# Substitutions in a minibinder directed at biotin carboxylase

The target was a bacterial biotin carboxylase, possibly a single domain of it: MKLNVTVNGIAYSVEVEVEEEKRQIAPIYFGGGSGATHSEPANASVSGVSANAVVAPLAGSVFKILVEEGEEIEAGQVLLILEAMKMETEITAPNAGTITSVRVAVGDSVQGGQALITID

The starting binder was: SSYTGYVERDGDNVIVPMRIKAKYIRLIRMALFKVFRRFGFSLHAVMIRRDEDGKWANANFLFRPEKLENLKKMPPGTEIIVTVND

Backbone model:
């Protein structure tokens, strides 16, 4: 499906992914249901290269987690949803990669800047 | 249908508030993500407050620059219009 986005009068045509024909590759499902689990404790004795952390932009409660550790994800993919004050916040992946840890569970309270998910 | 937002700043964040039909949130999110990526921005979050009837929402699209120098490509007041052919 094509949409147009104009930035200060300059137009960009954008294609948004849609379902293919019946003979197409099956749709990729995001992890659903209660895919949230406790992250494995990291050994604190190692200060190696850490994956990019996806942080909460504001305080809230974890409403839903859409991905699992080990899952490959695309840039812009919604990873989890926070809720606060009648507002839902969709947290998106800044880049493609593999989920290395999910540091929160459904129902947890989080603060702004708190690491939620790491991606390699 | 067309939906308009004007770029706002919150520190190093670029925010694009829009009032949109709730059924188009996913499409508009993906479209804005793809365009802003060309300007060196990553989509970090979408903050969504739906009307009581669920048909319309106020959405704040939160982008972060990949490099701080990219902020000048999206100064406050930049007009963003998304057109959905429906």
């Amino acid at each position: 499906m094509k949409l147009n986005v104009t930035v200060n009068g300059i137009a960009y045509s954008v294609e948004v992914e849609v379902e293919e024909e019946k003979r197409q590759i099956a749709p990729i499902y995001f992890g659903g249901g209660s895919g949230a689990t406790h992250s494995e404790p990291a050994n604190a004795s190692v200060s190696g290269v850490s994956a990019n952390a996806v942080v909460a932009p504001l305080a809230g409660s974890v409403f839903k987690i859409l991905v699992e550790e080990g899952e490959e994800i695309e840039a812009g993919q919604v990873l989890l949803i926070l809720e606060a004050m009648k507002m839902e916040t969709e947290i998106t992946a800044p880049n493609a990669g593999t989920i290395t840890s999910v540091r929160v569970a459904v129902g947890d309270s989080v603060q702004g800047g708190q690491a939620l998910i790491t991606i390699d | 249908s067309s939906y308009t937002g004007y770029v706002e700043r919150d520190g190093d964040n670029v925010i694009v508030p829009m009032r949109i039909k709730a059924k188009y949130i996913r499409l508009i999110r993906m479209a804005l993500f793809k365009v802003f990526r060309r300007f060196g921005f990553s989509l970090h979050a979408v903050m969504i407050r739906r009307d009581e009837d669920g048909k319309w929402a106020n959405a704040n699209f939160l982008f972060r620059p990949e490099k701080l120098e990219n902020l000048k490509k999206m100064p406050p007041g930049t007009e963003i219009i998304v057109t959905v052919n429906d």

All structures and binding outcomes described here were computed, not measured.

1. The first design carried Ala45Val/Ile81Asn. Ala45, in binder strand 3, grazed target Pro57 and Thr89 through Thr92, while Ile81, in strand 5, shared a backbone hydrogen bond with target Thr6. Judged against the starting binder, the pair was predicted to confer diminished binding and was dropped. Asn81 kept the backbone bond and Val45 packed against target Thr89 and Ile91, but binder Ser42 and Met47 lost their packing with target Pro94 and Thr89, respectively. The larger valine may have displaced its strand, although neither substitution was tested alone.

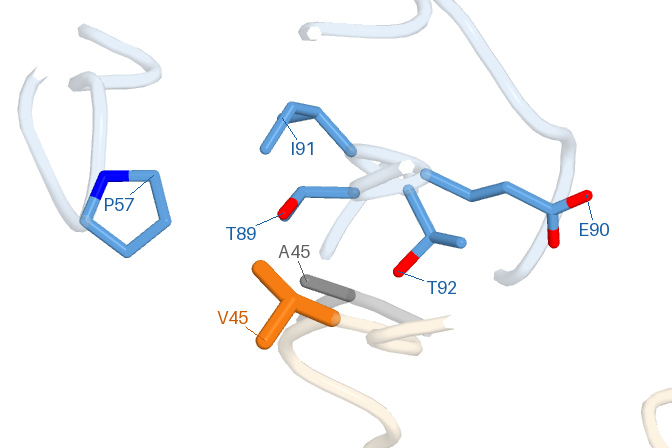
Ala45Val near target Pro57 and Thr89 through Thr92, with the old side chain gray, the new one orange and target residues blue. Dashes in these pictures mark polar contacts in a single prediction; the discussion ignores those that don't recur across predictions.

2. Ser42Val altered a strand 3 residue that rested against target Pro94. Checked in silico, it looked like an upgrade, and it became the incumbent, the best design so far and the basis for further substitutions. Valine packed against the same proline. Its nonpolar branches probably suited the ring better than a hydroxyl, and valine also favors strand geometry.

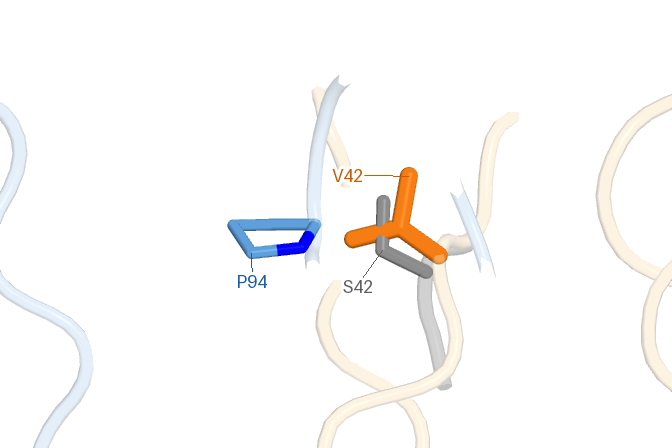
Ser42Val beside target Pro94.

3. Arg29Lys lay in helix 1, where the arginine packed against target Val78 and formed a salt bridge with target Glu90. The predicted outcome was a loss of affinity, and arginine stayed. Lysine preserved the salt bridge but not the Val78 contact, suggesting that the site used arginine's reach and broad guanidinium group as well as its charge.

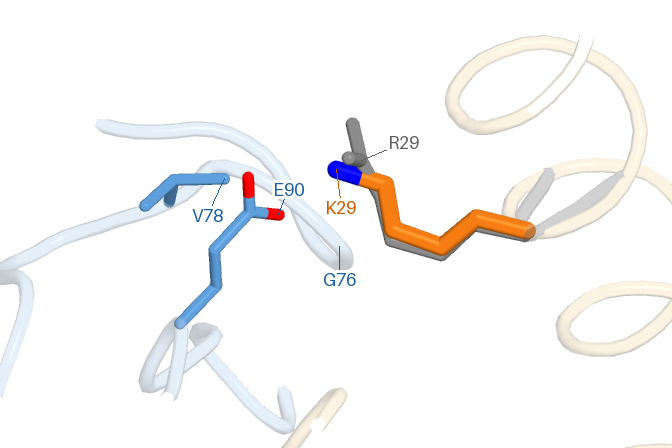
Arg29Lys with target Gly76, Val78 and Glu90.

4. Arg64Lys exchanged basic residues in strand 4, where the arginine had no persistent contact with the target. Essentially no effect on affinity was expected, and the incumbent stood. Lysine likewise found no partner, consistent with a conservative exchange outside the contact surface.

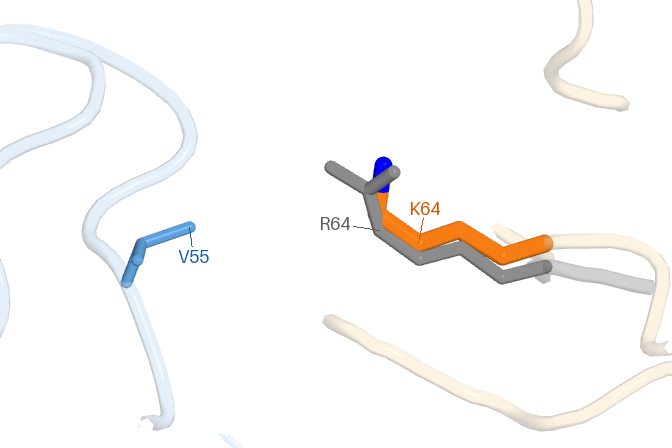
Arg64Lys with target Val55.

5. Val46Asn fell in strand 3, at a residue whose backbone was hydrogen-bonded to that of target Glu90. Relative to the incumbent, it was predicted to confer greatly diminished binding and was rejected. Asparagine retained the backbone bond and added another hydrogen bond to Glu90, but binder Val42 lost its packing against target Pro94. Asparagine is a poorer strand former than valine and costlier to shield from water, which may have outweighed the extra bond.

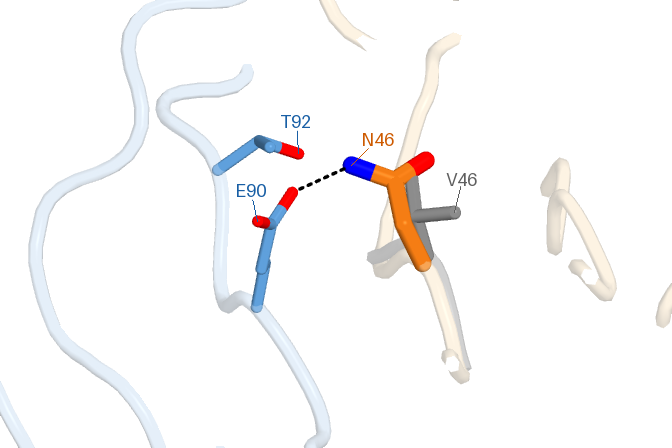
Val46Asn with target Glu90 and Thr92.

6. Arg29Lys/Arg49Gln replaced the helix arginine that engaged target Val78 and Glu90, together with a strand 3 arginine that brushed target Lys86 and Met87. In silico the pair looked like a downgrade and was set aside. Lys29 again kept the salt bridge without the Val78 contact, Gln49 grazed only Lys86, and binder Leu27 gained packing against target Leu3. Arg29Lys had been unfavorable alone and could account for the result, leaving the contribution of Gln49 uncertain.

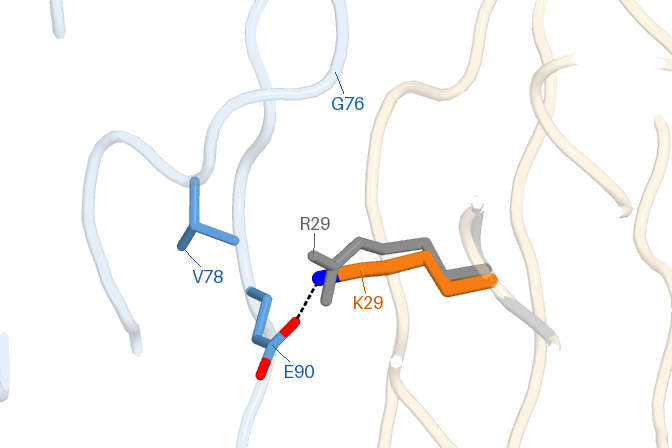
Arg29Lys with target Gly76, Val78 and Glu90.

7. Ala22Ser/Arg64Ile changed one residue in helix 1 and one in strand 4, neither in sustained contact with the target. A gain of affinity was predicted, and both substitutions entered the incumbent. The new residues were equally detached, so the contacts did not explain the gain. Isoleucine might have steadied the binder's own sheet, but the benefit could not be assigned to either substitution.

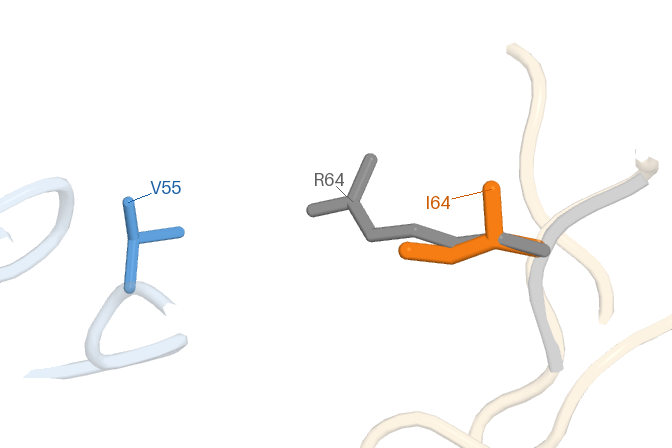
Arg64Ile with target Val55.

8. Ile81Tyr placed an aromatic side chain in strand 5, where isoleucine paired through its backbone with target Thr6. The expected effect on affinity was negligible, and isoleucine was retained. Tyrosine kept the pairing and also packed against Thr6. The added contact apparently counted for little at a position that engaged the target chiefly through its main chain.

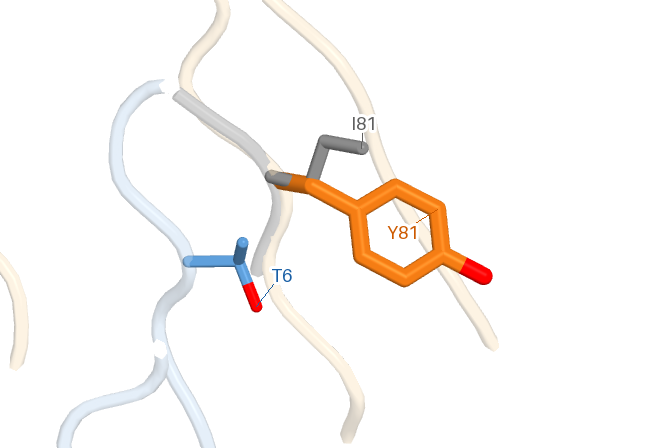
Ile81Tyr beside target Thr6.

9. Leu32Gly removed a helix 1 side chain that made only glancing contact with target Val5. Compared with the incumbent, it was predicted to weaken binding and was discarded. Glycine had no lasting target contact, and a salt bridge between binder Arg50 and target Glu88 disappeared. Because glycine destabilizes helices and can leave a cavity, the leucine may have mattered mainly as support for the binder's fold.

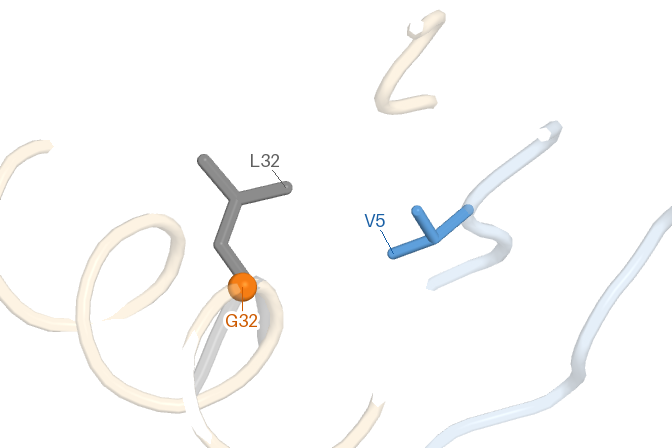
Leu32Gly near target Val5.

10. Asn85Asp introduced a negative charge in the loop after strand 5, where asparagine lightly touched target Met1. In the computed comparison it looked about even, and the incumbent was unchanged. Aspartate held no steady contact with the target, suggesting that the marginal Met1 contact had contributed little.

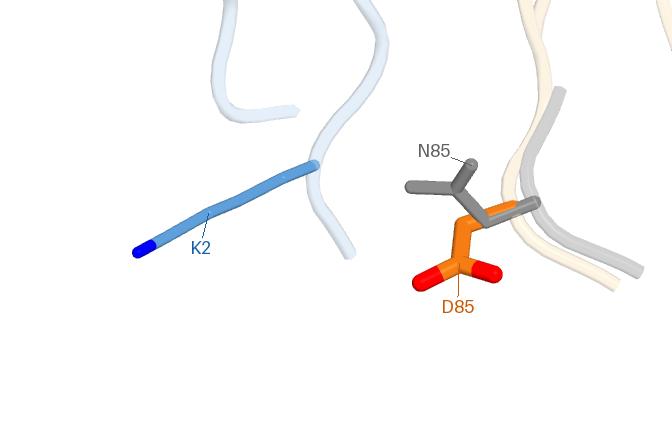
Asn85Asp near target Lys2.

11. Val46Asn was tried again, now in the binder carrying Ser22 and Ile64, where valine still paired with the backbone of target Glu90. The prediction was a loss of affinity, plain though less severe than in design 5, and valine stayed. Asparagine kept the backbone bond, this time without the additional bond to Glu90. The two results together suggested a preference for a nonpolar, strand-forming residue, whether or not a polar replacement found a partner.

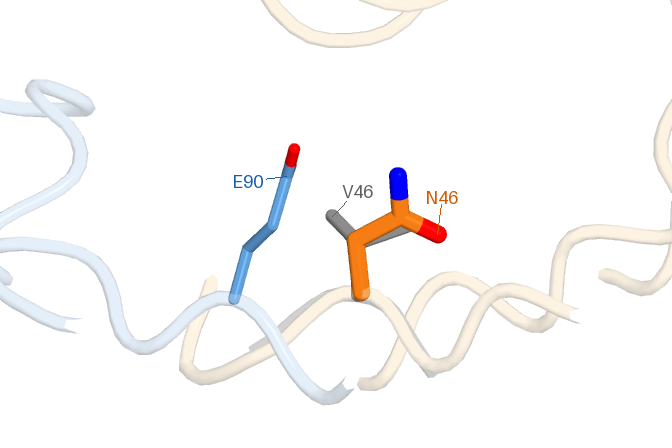
Val46Asn beside target Glu90.

12. Phe33Met replaced a helix 1 ring that lay against the target's loop residues Ala75 and Gly76. The predicted effect on affinity was beneficial, and this design became the incumbent. Methionine packed against Ala75 alone, while binder Arg37 gained a hydrogen bond to the backbone of target Pro94. A flexible side chain may have preserved nonpolar contact while letting the helix settle more favorably than the rigid ring allowed.

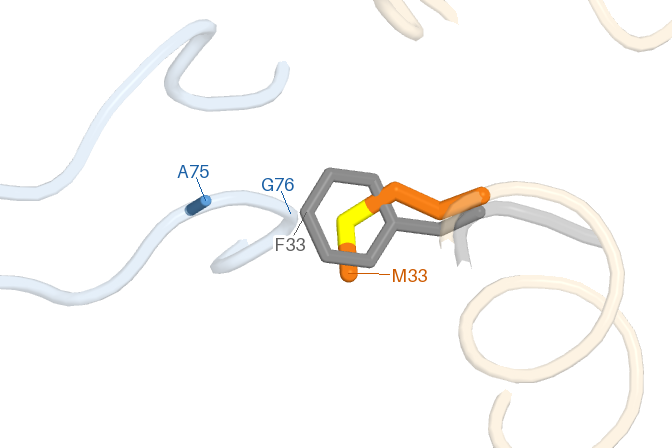
Phe33Met with target Ala75 and Gly76.

13. Asn85Leu put a hydrophobic residue at the loop position that skimmed target Met1. Judged against the incumbent, it was predicted to confer diminished binding and was not kept. Leucine packed against target Lys2, but the neighboring binder Val84 lost its packing with target Leu3. Since the similarly shaped aspartate had been tolerated, leucine may have pulled the strand's end out of position, trading a hydrophobic contact for a less useful one.

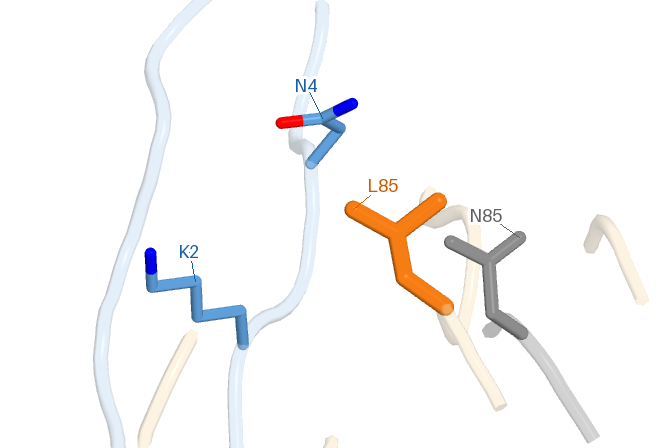
Asn85Leu with target Lys2 and Asn4.

14. In Met30Glu/Glu52Asp, the helix 1 methionine had packed against target Val16 and Gly76, whereas the loop glutamate had no regular target contact. Examined in silico, the pair looked like a step down and was dropped. Glu30 packed against Val16 only, and Asp52 grazed target Lys86. Binder Arg29 lost both its hydrogen bond to the backbone of target Gly76 and its packing against target Val78. A carboxylate on a nonpolar patch was the likelier cause, although the substitutions were not separated.

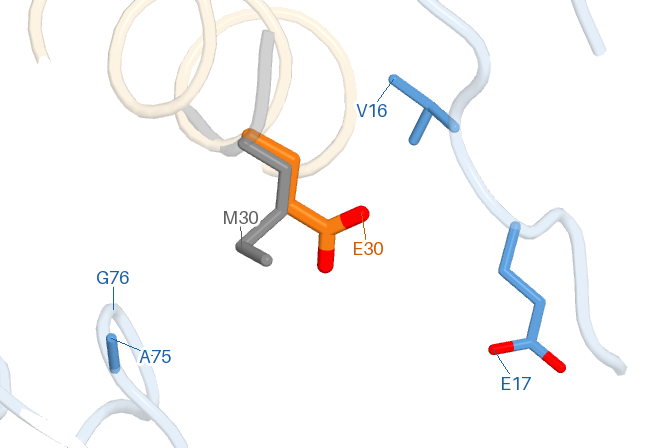
Met30Glu with target Val16, Glu17, Ala75 and Gly76.

15. Glu79Asn removed a charge from strand 5, at a residue whose backbone formed hydrogen bonds with target Asn8. The predicted outcome was no appreciable change in affinity, and the incumbent remained. Asparagine preserved those bonds, and binder Ala31 gained packing against target Val14. Main-chain bonding probably made the position indifferent to this exchange.

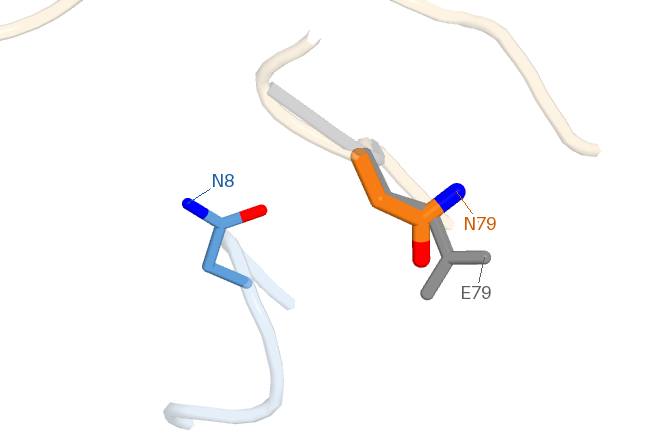
Glu79Asn beside target Asn8.

16. Arg38Glu/Glu79Asn combined the same exchange opposite target Asn8 with a charge reversal in helix 1, where arginine lay against target Tyr12. Little or no effect on affinity was expected, and neither substitution was adopted. Glu38 lost the Tyr12 contact, Asn79 kept its backbone bonds, and binder Ala31 again reached target Val14. As Glu79Asn alone had been neutral, the arginine appeared dispensable, perhaps because binder Val35 and Phe39 also covered the tyrosine.

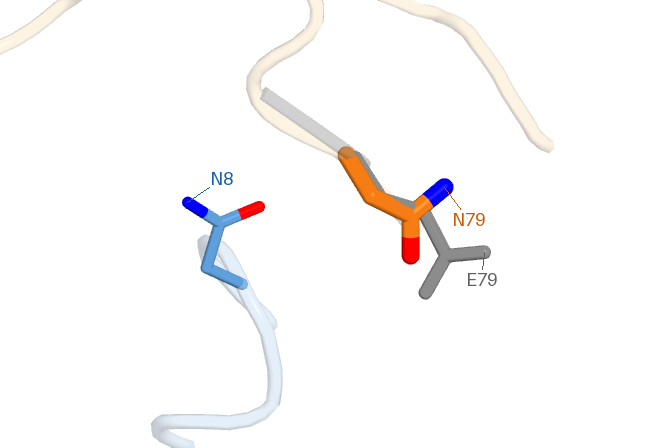
Glu79Asn beside target Asn8.

17. Met33Ser/Arg50Tyr replaced the helix methionine packed against target Ala75 and a strand 3 arginine that, in this incumbent, only grazed target Glu88. The pair was predicted to bind less well than the incumbent and was rejected. Ser33 merely brushed target Ala75 and Gly76, and Tyr50 made similarly faint contact with Glu88. Serine was plausibly too small and polar to take over methionine's packing, but the loss of a positive charge near Glu88 could also have contributed.

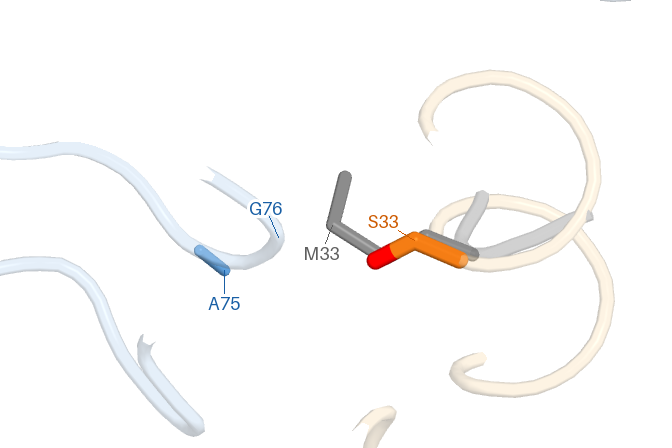
Met33Ser with target Ala75 and Gly76.

18. Leu27Met altered a helix 1 residue nestled against target Met1, Leu3 and Val16. Checked in silico, it looked like a draw, and leucine stayed. Methionine packed against Met1 only, while binder Ala31 gained contact with target Val14. This hydrophobic patch seemed able to accommodate either side chain, possibly by redistributing contacts along the helix.

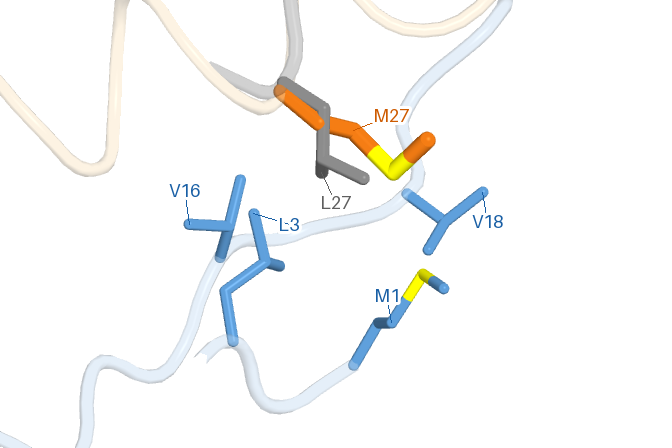
Leu27Met with target Met1, Leu3, Val16 and Val18.

19. Leu62Ile moved the branch point of a strand 4 side chain that lightly touched target Pro57. The predicted outcome was a large loss of affinity, and leucine was retained. Isoleucine touched Pro57 just as lightly, but contacts shifted elsewhere. Binder Ala45 gained packing against target Ile91, while binder Arg29 and Met47 lost theirs with target Val78 and Leu58, respectively. Branching closer to the backbone may have disturbed the packing that positioned these residues, although the local contact did not explain so large an effect.

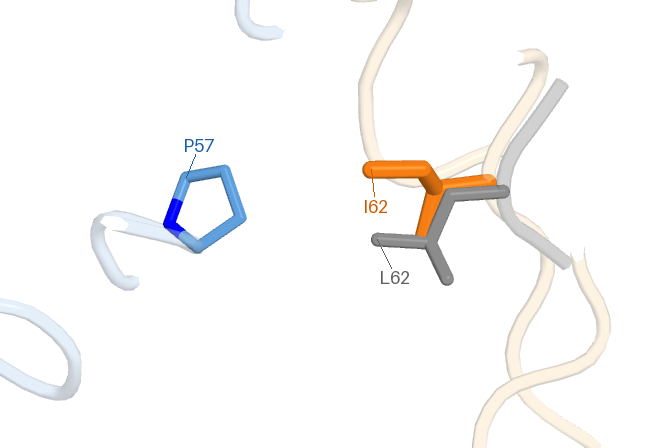
Leu62Ile near target Pro57.

The best design was that of paragraph 12, which carried Ala22Ser/Phe33Met/Ser42Val/Arg64Ile. It was predicted to bind far better than the starting binder, and its interface was modelled with confidence.

Its sequence was: SSYTGYVERDGDNVIVPMRIKSKYIRLIRMALMKVFRRFGFVLHAVMIRRDEDGKWANANFLFIPEKLENLKKMPPGTEIIVTVND

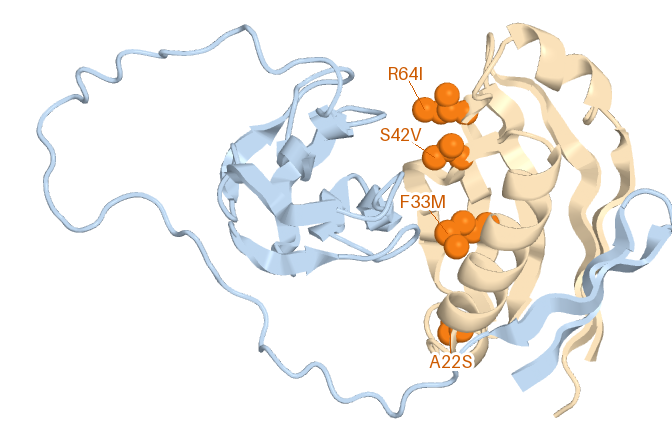
The final complex, with the target pale blue, the binder pale orange and the side chains that differ from the start shown as orange spheres.

The predictions favored a binder that paired with two target strands and laid a helix against the adjoining nonpolar surface. Binder Leu43, His44, Val46 and Ile48 bonded through their backbones to target Thr92, Glu90 and Glu88, while binder Glu79, Ile81 and Thr83 did so with target Asn8, Thr6 and Asn4. Along the first pairing, valine was preferred to serine at binder position 42 and to asparagine at 46, and binder Met47 covered target Leu58, Met87 and Thr89. Along the second, positions 79 and 81 tolerated some variation, while the hydrophobic Ile80, Val82 and Val84 met target Val7, Val5 and Leu3.

On the binder's helix, the models favored leucine or methionine at 27, methionine at 33 against target Ala75, and probably a nonpolar residue at 30 against target Val16. Position 29 called for arginine, which joined a salt bridge to target Glu90 with contacts to target Gly76 and Val78. The final model also showed binder Arg26 paired with target Glu19, though close to the like charge of target Arg23, and binder Arg37 bonded to target Pro94 and Asn95. Neither of these binder arginines was varied.

The predictions argued against lysine at binder position 29, asparagine at 46 and leucine at 85, and less certainly against polar residues at 30 and 33. They also favored keeping Leu32 and Leu62, whose slight target contacts understated their apparent importance. An added contact was no assurance of better predicted binding, particularly when established packing was lost elsewhere.